# Reshaping a nanobody's interface with a GNAT acetyltransferase

The target was a GNAT family acetyltransferase from Bacteroidales.

Target sequence: MYPIKLQKTGMLTIQKVTVADCELINKMAGEVFPATYKEILSPEQLDYMMDWMYAPENIRKQMEEEGHVYFIAYKEGKPCGYVSVQQQEKDIFHLQKIYVLPHFQGSHCGSFLFKEAIKYIKEIHPEPCLMELNVNRNNKALQFYQHMGMRKLREGDFPIGNGYYMNDYIMGLDI

Starting nanobody sequence: QVQLQESGGGLVQPGGSLRLSCAASGTRIYRNEMGWYRQAPGKERELVASIFYYGNTEYAESVEGRFTISRDNVKNTLYLQMNSLKPEDTAMYYCRDEDEDSWGQGTQVTVSS

Computed backbone of the complex, before any changes:
Amino acid sequence: MYPIKLQKTGMLTIQKVTVADCELINKMAGEVFPATYKEILSPEQLDYMMDWMYAPENIRKQMEEEGHVYFIAYKEGKPCGYVSVQQQEKDIFHLQKIYVLPHFQGSHCGSFLFKEAIKYIKEIHPEPCLMELNVNRNNKALQFYQHMGMRKLREGDFPIGNGYYMNDYIMGLDI
Amino acid sequence: QVQLQESGGGLVQPGGSLRLSCAASGTRIYRNEMGWYRQAPGKERELVASIFYYGNTEYAESVEGRFTISRDNVKNTLYLQMNSLKPEDTAMYYCRDEDEDSWGQGTQVTVSS
């Protein structure tokens, strides 16, 4: 059980996702993921990534077989963003996805999702740990993560198949 | 030093299933591109399946739909689930860390009636 109490931070709530919500995640991702990377990645690479990252059956596999835990944030009852977390090592968790729908950007939803991910990790792993995430070097969100206290740990050009690469920083935060 | 140890091979009838494991040490497999390869007697070693840093996968045409590569990041173990096995799948199977250019010693899979 992951109870989220309503807060006065813009009437934001959060719910842990089940496999019944895979279609909703796919719909939200369709709104935000291509728009986020349109100036960074080719349309062909975006289509390839949308399929393997966000096809509903692949989201289900992530949750049921690969240990991803998703949450959806709601602002005044409307879905506004999502976040997912995956454990990588005993004391390392990875924030695999964090996105705010375009209509809700600038509404504190991003920081809410970030803080709720940390809260979740600390609930299931109270011992000190490292939370990592990847951010494309050309993604404006880099400044947001630095503001939230994350530091660059390393960088890489990561092959993802079909001759495509992701050119990322790996950011970390001790929590 | 990277070490990879395969297990799970054996003798199986056509249509059967096997699950191969590759236990890794000296590296964290979730950070690397990993692959399964196979080599039949008298043939060159061929790529069967790959899993990339972001968790996406690719398969050889001959095994697509029948084989599944996966990993358990916390256990640092790579897997190959092999279903609907055919005599043509008989080979020594190897895991490989593509970034470290490291190979395991292999595990034999034999499919015969």

All structures and binding effects described here are model predictions, not experimental findings.

## The CDR1 and CDR2 surfaces

In round 1, R28Y+F52Y was predicted to render the binder far less potent than the starting sequence. Binder R28, in CDR1, had formed a salt bridge with target E89, while binder F52, in CDR2, had rested against target I160 and G161. Tyrosine removed the charge at 28 and added a hydroxyl at 52, but the variant could not be placed reliably, and either change might have been responsible.

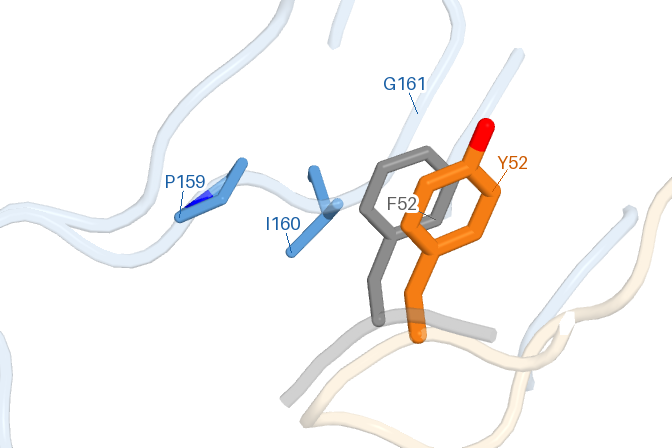
F52Y is shown with the old side chain in gray, the new one in orange, and target P159, I160 and G161 in blue. Dashes in these pictures mark polar contacts in a single prediction; some don't hold up in repeat predictions, and the text doesn't count them.

The E58K+E100L variant of round 2 showed better predicted binding and became the parent sequence. Binder E58, in CDR2, had hydrogen-bonded to the backbone of target N162, which lysine only grazed. Position 100, in CDR3, made no lasting contact before or after, and binder Y54 stopped packing against target N134. These contacts did not explain the gain.

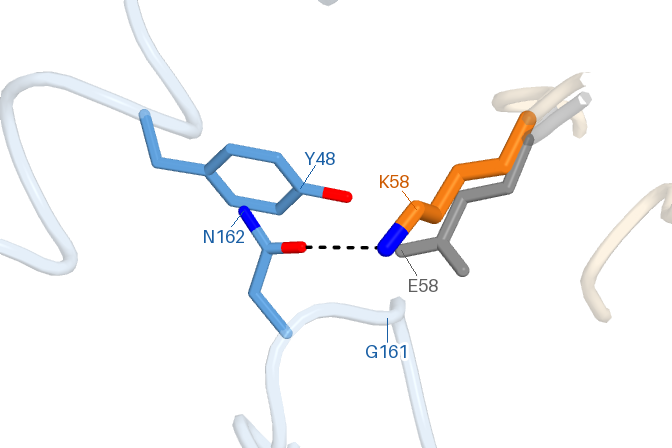
E58K is shown beside target Y48, G161 and N162.

## The tip of CDR2

In round 3, E33R+F52L+Y54S+N56D was computed to be strongly unfavorable for binding, with no dependable bound structure. Binder Y54 had nestled among target W52, F158, I160 and M166 and hydrogen-bonded to target N134 and D168; serine was probably too short to do likewise. Binder N56 had hydrogen-bonded to target Y48 and the I160 backbone, and aspartate lacked its hydrogen-donating amide.

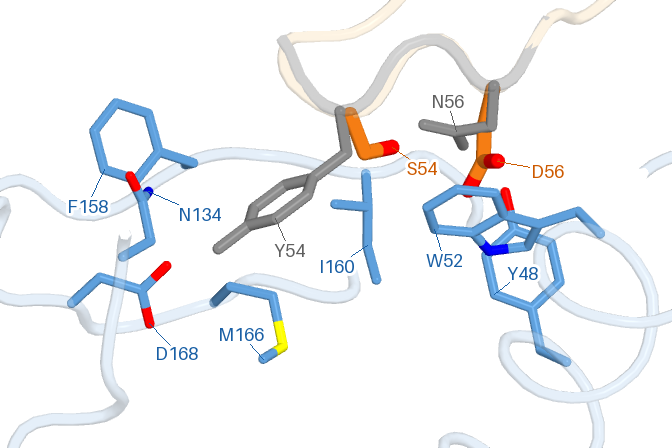
Y54S+N56D is overlaid on the parent's pose near target Y48, W52, N134 and D168.

Against the parent sequence, round 4's R28I+F52Y+Y54F+N56S likely lost heavily on predicted binding. Isoleucine could not keep the salt bridge to target E89, phenylalanine lacked the hydroxyl that had reached target N134 and D168, and serine shortened the side chain beside target Y48. The binding geometry was uncertain, and no single substitution could be blamed.

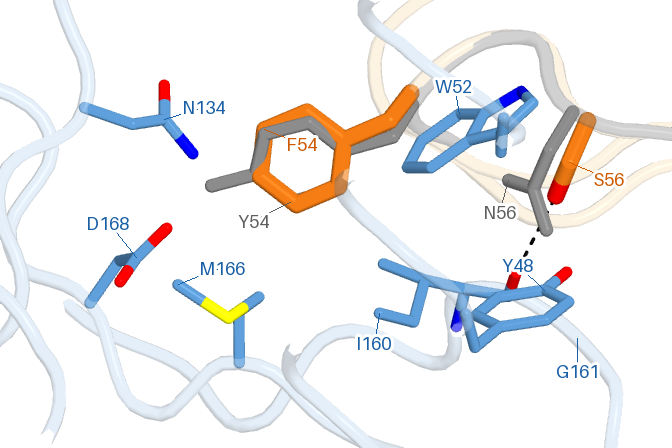
Y54F+N56S is shown among target Y48, W52, N134 and D168.

Round 5's prediction suggested that E33A+F52N+Y54G+N56G might leave the binder much less potent, and it gave no trustworthy placement. Binder E33, in CDR1, had only brushed target P159, but the other replaced side chains had all leaned on target I160. Losing that cover, along with the flexibility that glycines add, plausibly undermined CDR2.

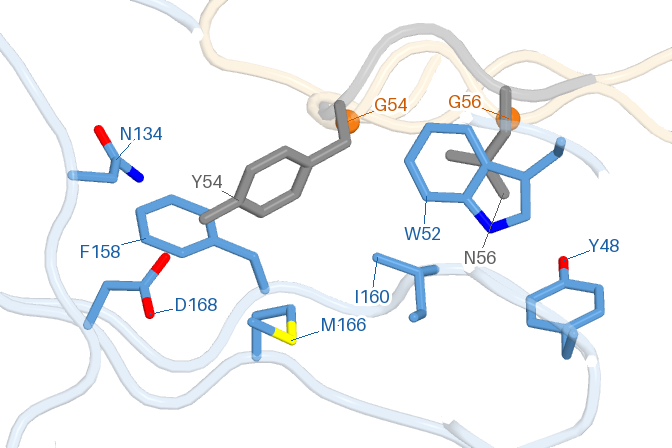
Y54G+N56G is overlaid on the parent's pose near target W52, F158, I160 and M166.

The F52V+Y53M+Y54Q+N56I variant of round 6 showed much poorer modelled binding and no settled orientation. Binder Y53 had lain against target N134 and F158 and hydrogen-bonded to the former. The substitutions stripped every ring from binder positions 52 to 54 and the amide from 56, suggesting that aliphatic bulk was no ready replacement for this mix of flat surfaces and polar groups.

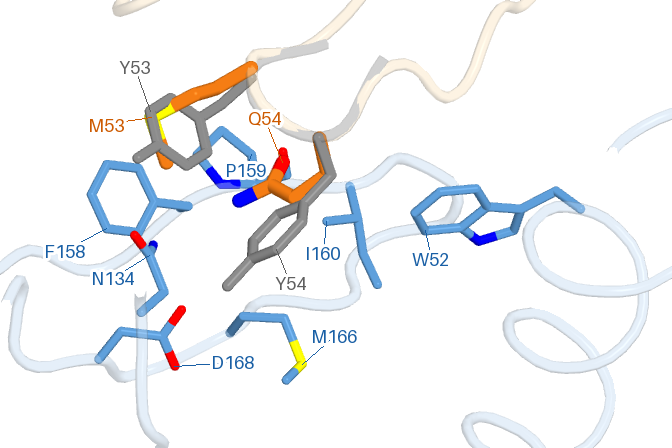
Y53M+Y54Q is overlaid on the parent's pose near target W52, N134, F158 and D168.

## CDR1 at target E89, alongside CDR2

In round 7, Y30E+E33D+F52W+Y54F was predicted to be highly unfavorable for binding. Binder Y30 had packed against target Q88 and E89, with a hydrogen bond to the latter. A glutamate there might have been repelled by target E89, and tryptophan might have crowded target I160 and G161, though no reliable structure emerged to check either idea.

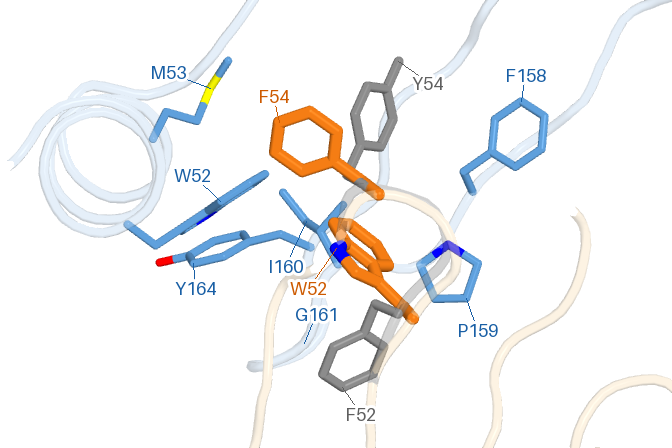
F52W+Y54F is overlaid on the parent's pose near target W52, F158, I160 and G161.

In round 8, R28W+Y30W+Y54W+K58G likely fell far behind the parent sequence on computed binding, and its position on the target was unresolved. Tryptophan offered more surface, but replaced the charge and hydroxyl facing target E89 and the tyrosine fitted beside target W52 and M166. Greater size apparently did not make up for the altered chemistry.

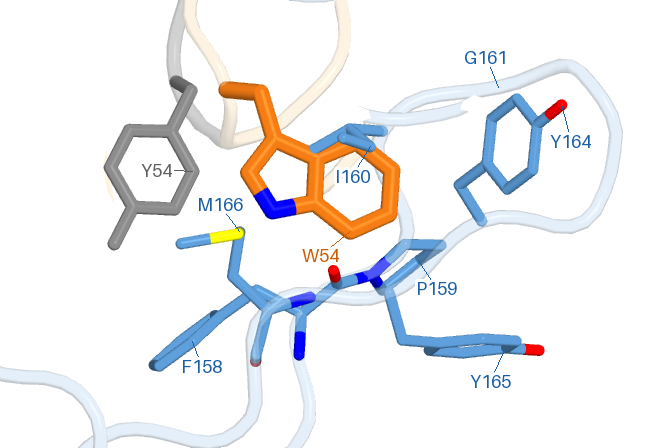
Y54W is overlaid on the parent's pose near target F158, I160, Y164 and M166.

In round 9, R28L+Y30R+R31K+F52Y was expected to render the binder far less potent than the parent sequence. The new R30 formed salt bridges with target E89 and E132 and a hydrogen bond with target Q88, while binder Y52 kept the packing against target I160 and G161. However, binder positions 28 and 31 lost their salt bridges to target E89. Binder Y53 also let go of target N134, and framework residue N73 lost its hydrogen bond to target Q88. The attractive contacts at one position seemed to be outweighed by losses around it.

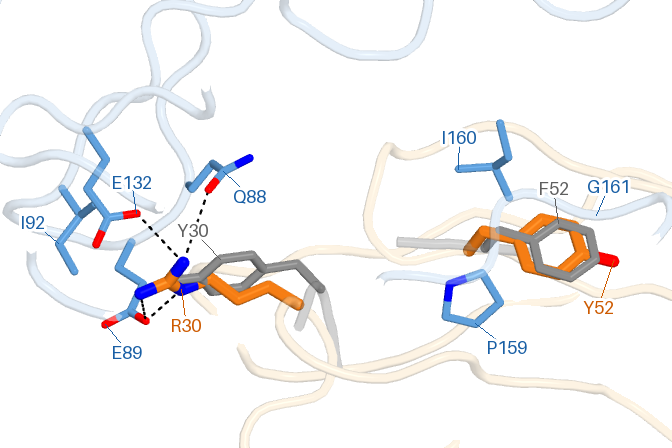
Y30R+F52Y is shown with target Q88, E89, E132, I160 and G161.

The Y30R+F52G+Y53S+N56S variant of round 10 showed far poorer predicted binding, without a credible bound arrangement. Here R30 joined binder R28 and R31, concentrating positive charge in CDR1. Meanwhile, the small CDR2 replacements probably gave up packing against target F158 and I160.

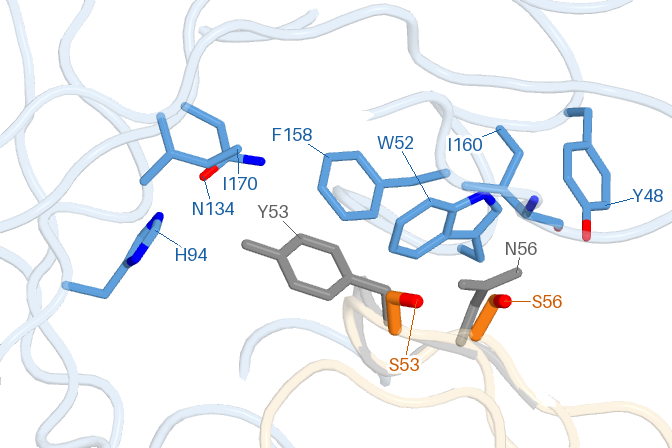
Y53S+N56S is overlaid on the parent's pose near target Y48, W52, N134 and F158.

## The rim at target N162 and the neighboring hydrophobic patch

In round 11, I29V+K58E+L100E+D101G was modelled as strongly unfavorable for binding. The restored E58 regained its hydrogen bond to the target N162 backbone and touched target G161. Binder F52 and Y54 gained packing against target P159 and N134, respectively, while binder N73 lost its hydrogen bond to target Q88. Binder positions 29, 100 and 101 never engaged the target steadily, so the large drop may have reflected an indirect effect on loop shape.

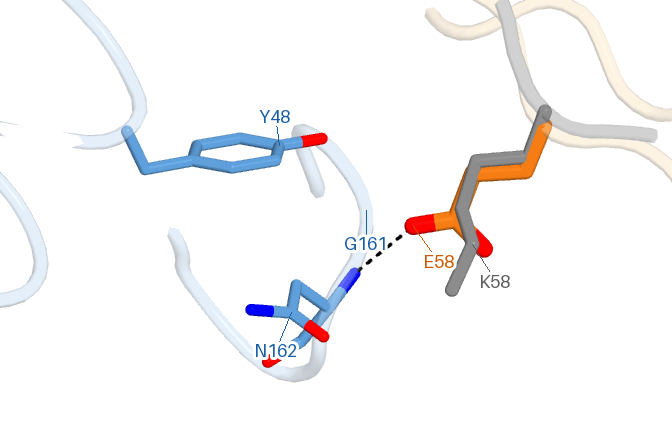
K58E is shown beside target Y48, G161 and N162.

Against the parent sequence, still that of round 2, round 12's E33L+Y54F+K58E+L100E likely won on predicted binding. Binder F54 gave up the hydrogen bonds to target N134 and D168 but packed against target W52, N134, F158, I160 and M166, suggesting that this mostly nonpolar patch needed the ring more than the hydroxyl. Binder E58 again bonded to the target N162 backbone, while L33 and E100 made no steady contact. No substitution could be credited alone. The new parent sequence differed from the start only by E33L+Y54F.

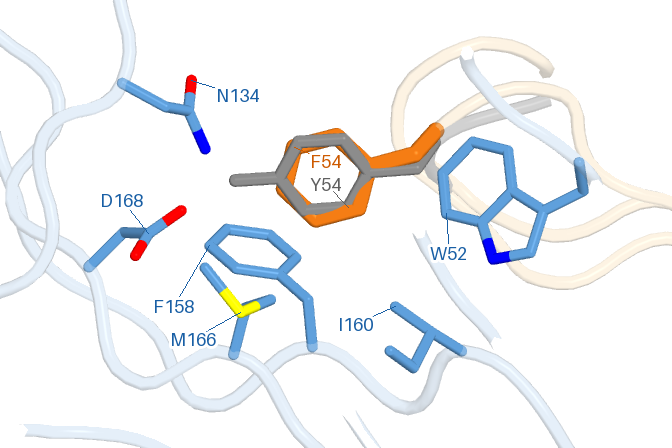
Y54F is shown among target W52, N134, F158, I160, M166 and D168.

## Polar contacts across both loops

In round 13, F52M+Y53M+N56V+E58I was predicted to make the binder much less potent than this parent, with no well-defined complex. The replacements were all nonpolar and could not reproduce the side-chain hydrogen bonds to target N134, Y48 and the backbone of I160 and N162. That loss, or the loss of the rings at binder positions 52 and 53, may have explained the result.

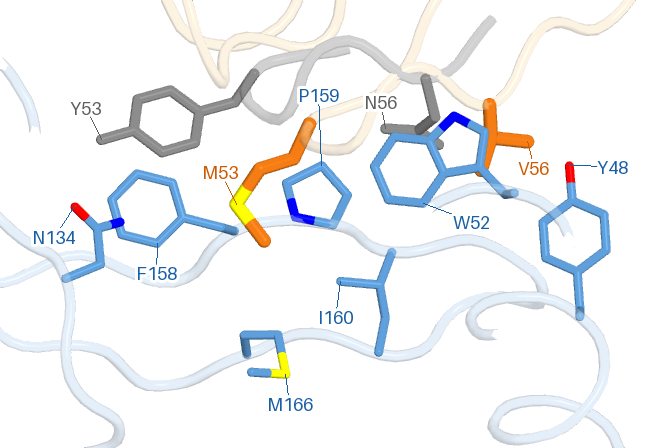
Y53M+N56V is shown with target Y48, W52, N134 and F158.

The Y30S+R31S variant of round 14 showed much poorer computed binding and could not be positioned with confidence. Binder Y30 had hydrogen-bonded to target E89, and binder R31 had formed a salt bridge with it, despite lying near the like charge of target R154. Any relief of that repulsion apparently counted for less than the lost contacts, and an unchanged CDR2 was not enough.

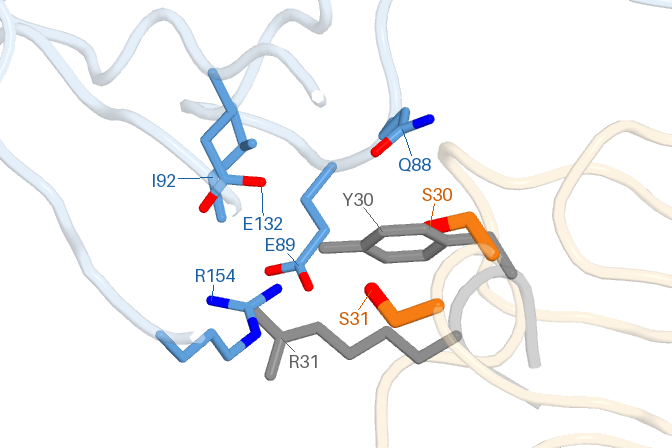
Y30S+R31S is shown with target Q88, E89, E132 and R154.

In round 15, I29V+Y53Q+F54Y+E100L was predicted to be favorable for binding and was carried forward. Binder Q53 stayed against target F158 but lost contact with target N134. The restored Y54 hydrogen-bonded to target D168 and packed against target W52, I160 and M166, though no longer against N134 or F158. Binder V29 and L100 made no lasting contact, while framework residue V74 gained a backbone-to-backbone hydrogen bond with target Q88. The new bonds may have helped, but the substitutions' individual effects were not separated.

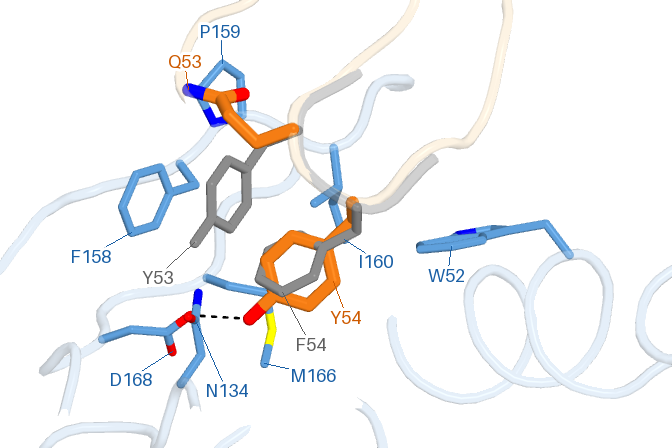
Y53Q+F54Y is shown among target W52, N134, F158 and D168.

## The whole interface

The round 15 design was the best overall. It carried I29V+E33L+Y53Q+E100L relative to the start, with far better predicted binding and a confidently modelled interface.

Final sequence: QVQLQESGGGLVQPGGSLRLSCAASGTRVYRNLMGWYRQAPGKERELVASIFQYGNTEYAESVEGRFTISRDNVKNTLYLQMNSLKPEDTAMYYCRDEDLDSWGQGTQVTVSS

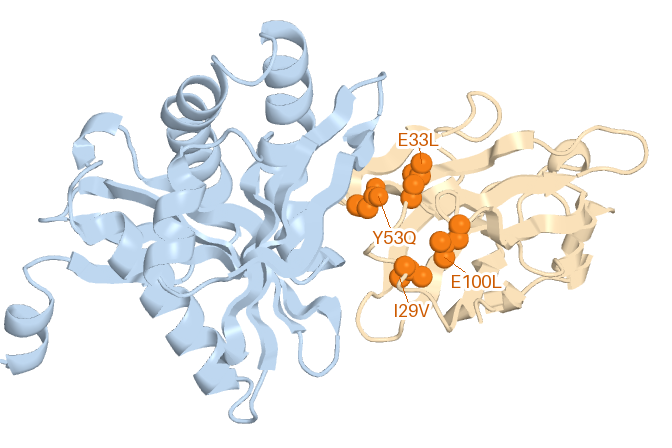
The final complex is shown with the target in pale blue, the binder in pale orange, and side chains that differ from the start as orange spheres.

The predictions favored a binder that held two regions of this target together. Around target E89, they favored positive charges at binder positions 28 and 31 and tyrosine at 30, supported by framework N73 and V74 beside target Q88. Around target I160, they favored binder F52, phenylalanine or tyrosine at 54, and the amide of N56. Position 53 accepted tyrosine or glutamine, and 58 accepted glutamate or lysine.

The changes to avoid were removing the CDR1 arginines, placing an acid beside target E89, and replacing the CDR2 core wholesale with small or aliphatic residues. Variants that introduced tryptophan or altered binder F52 or N56 also consistently fared far worse in the predictions. Because substitutions always came in groups, these preferences were inferred from combinations rather than established position by position.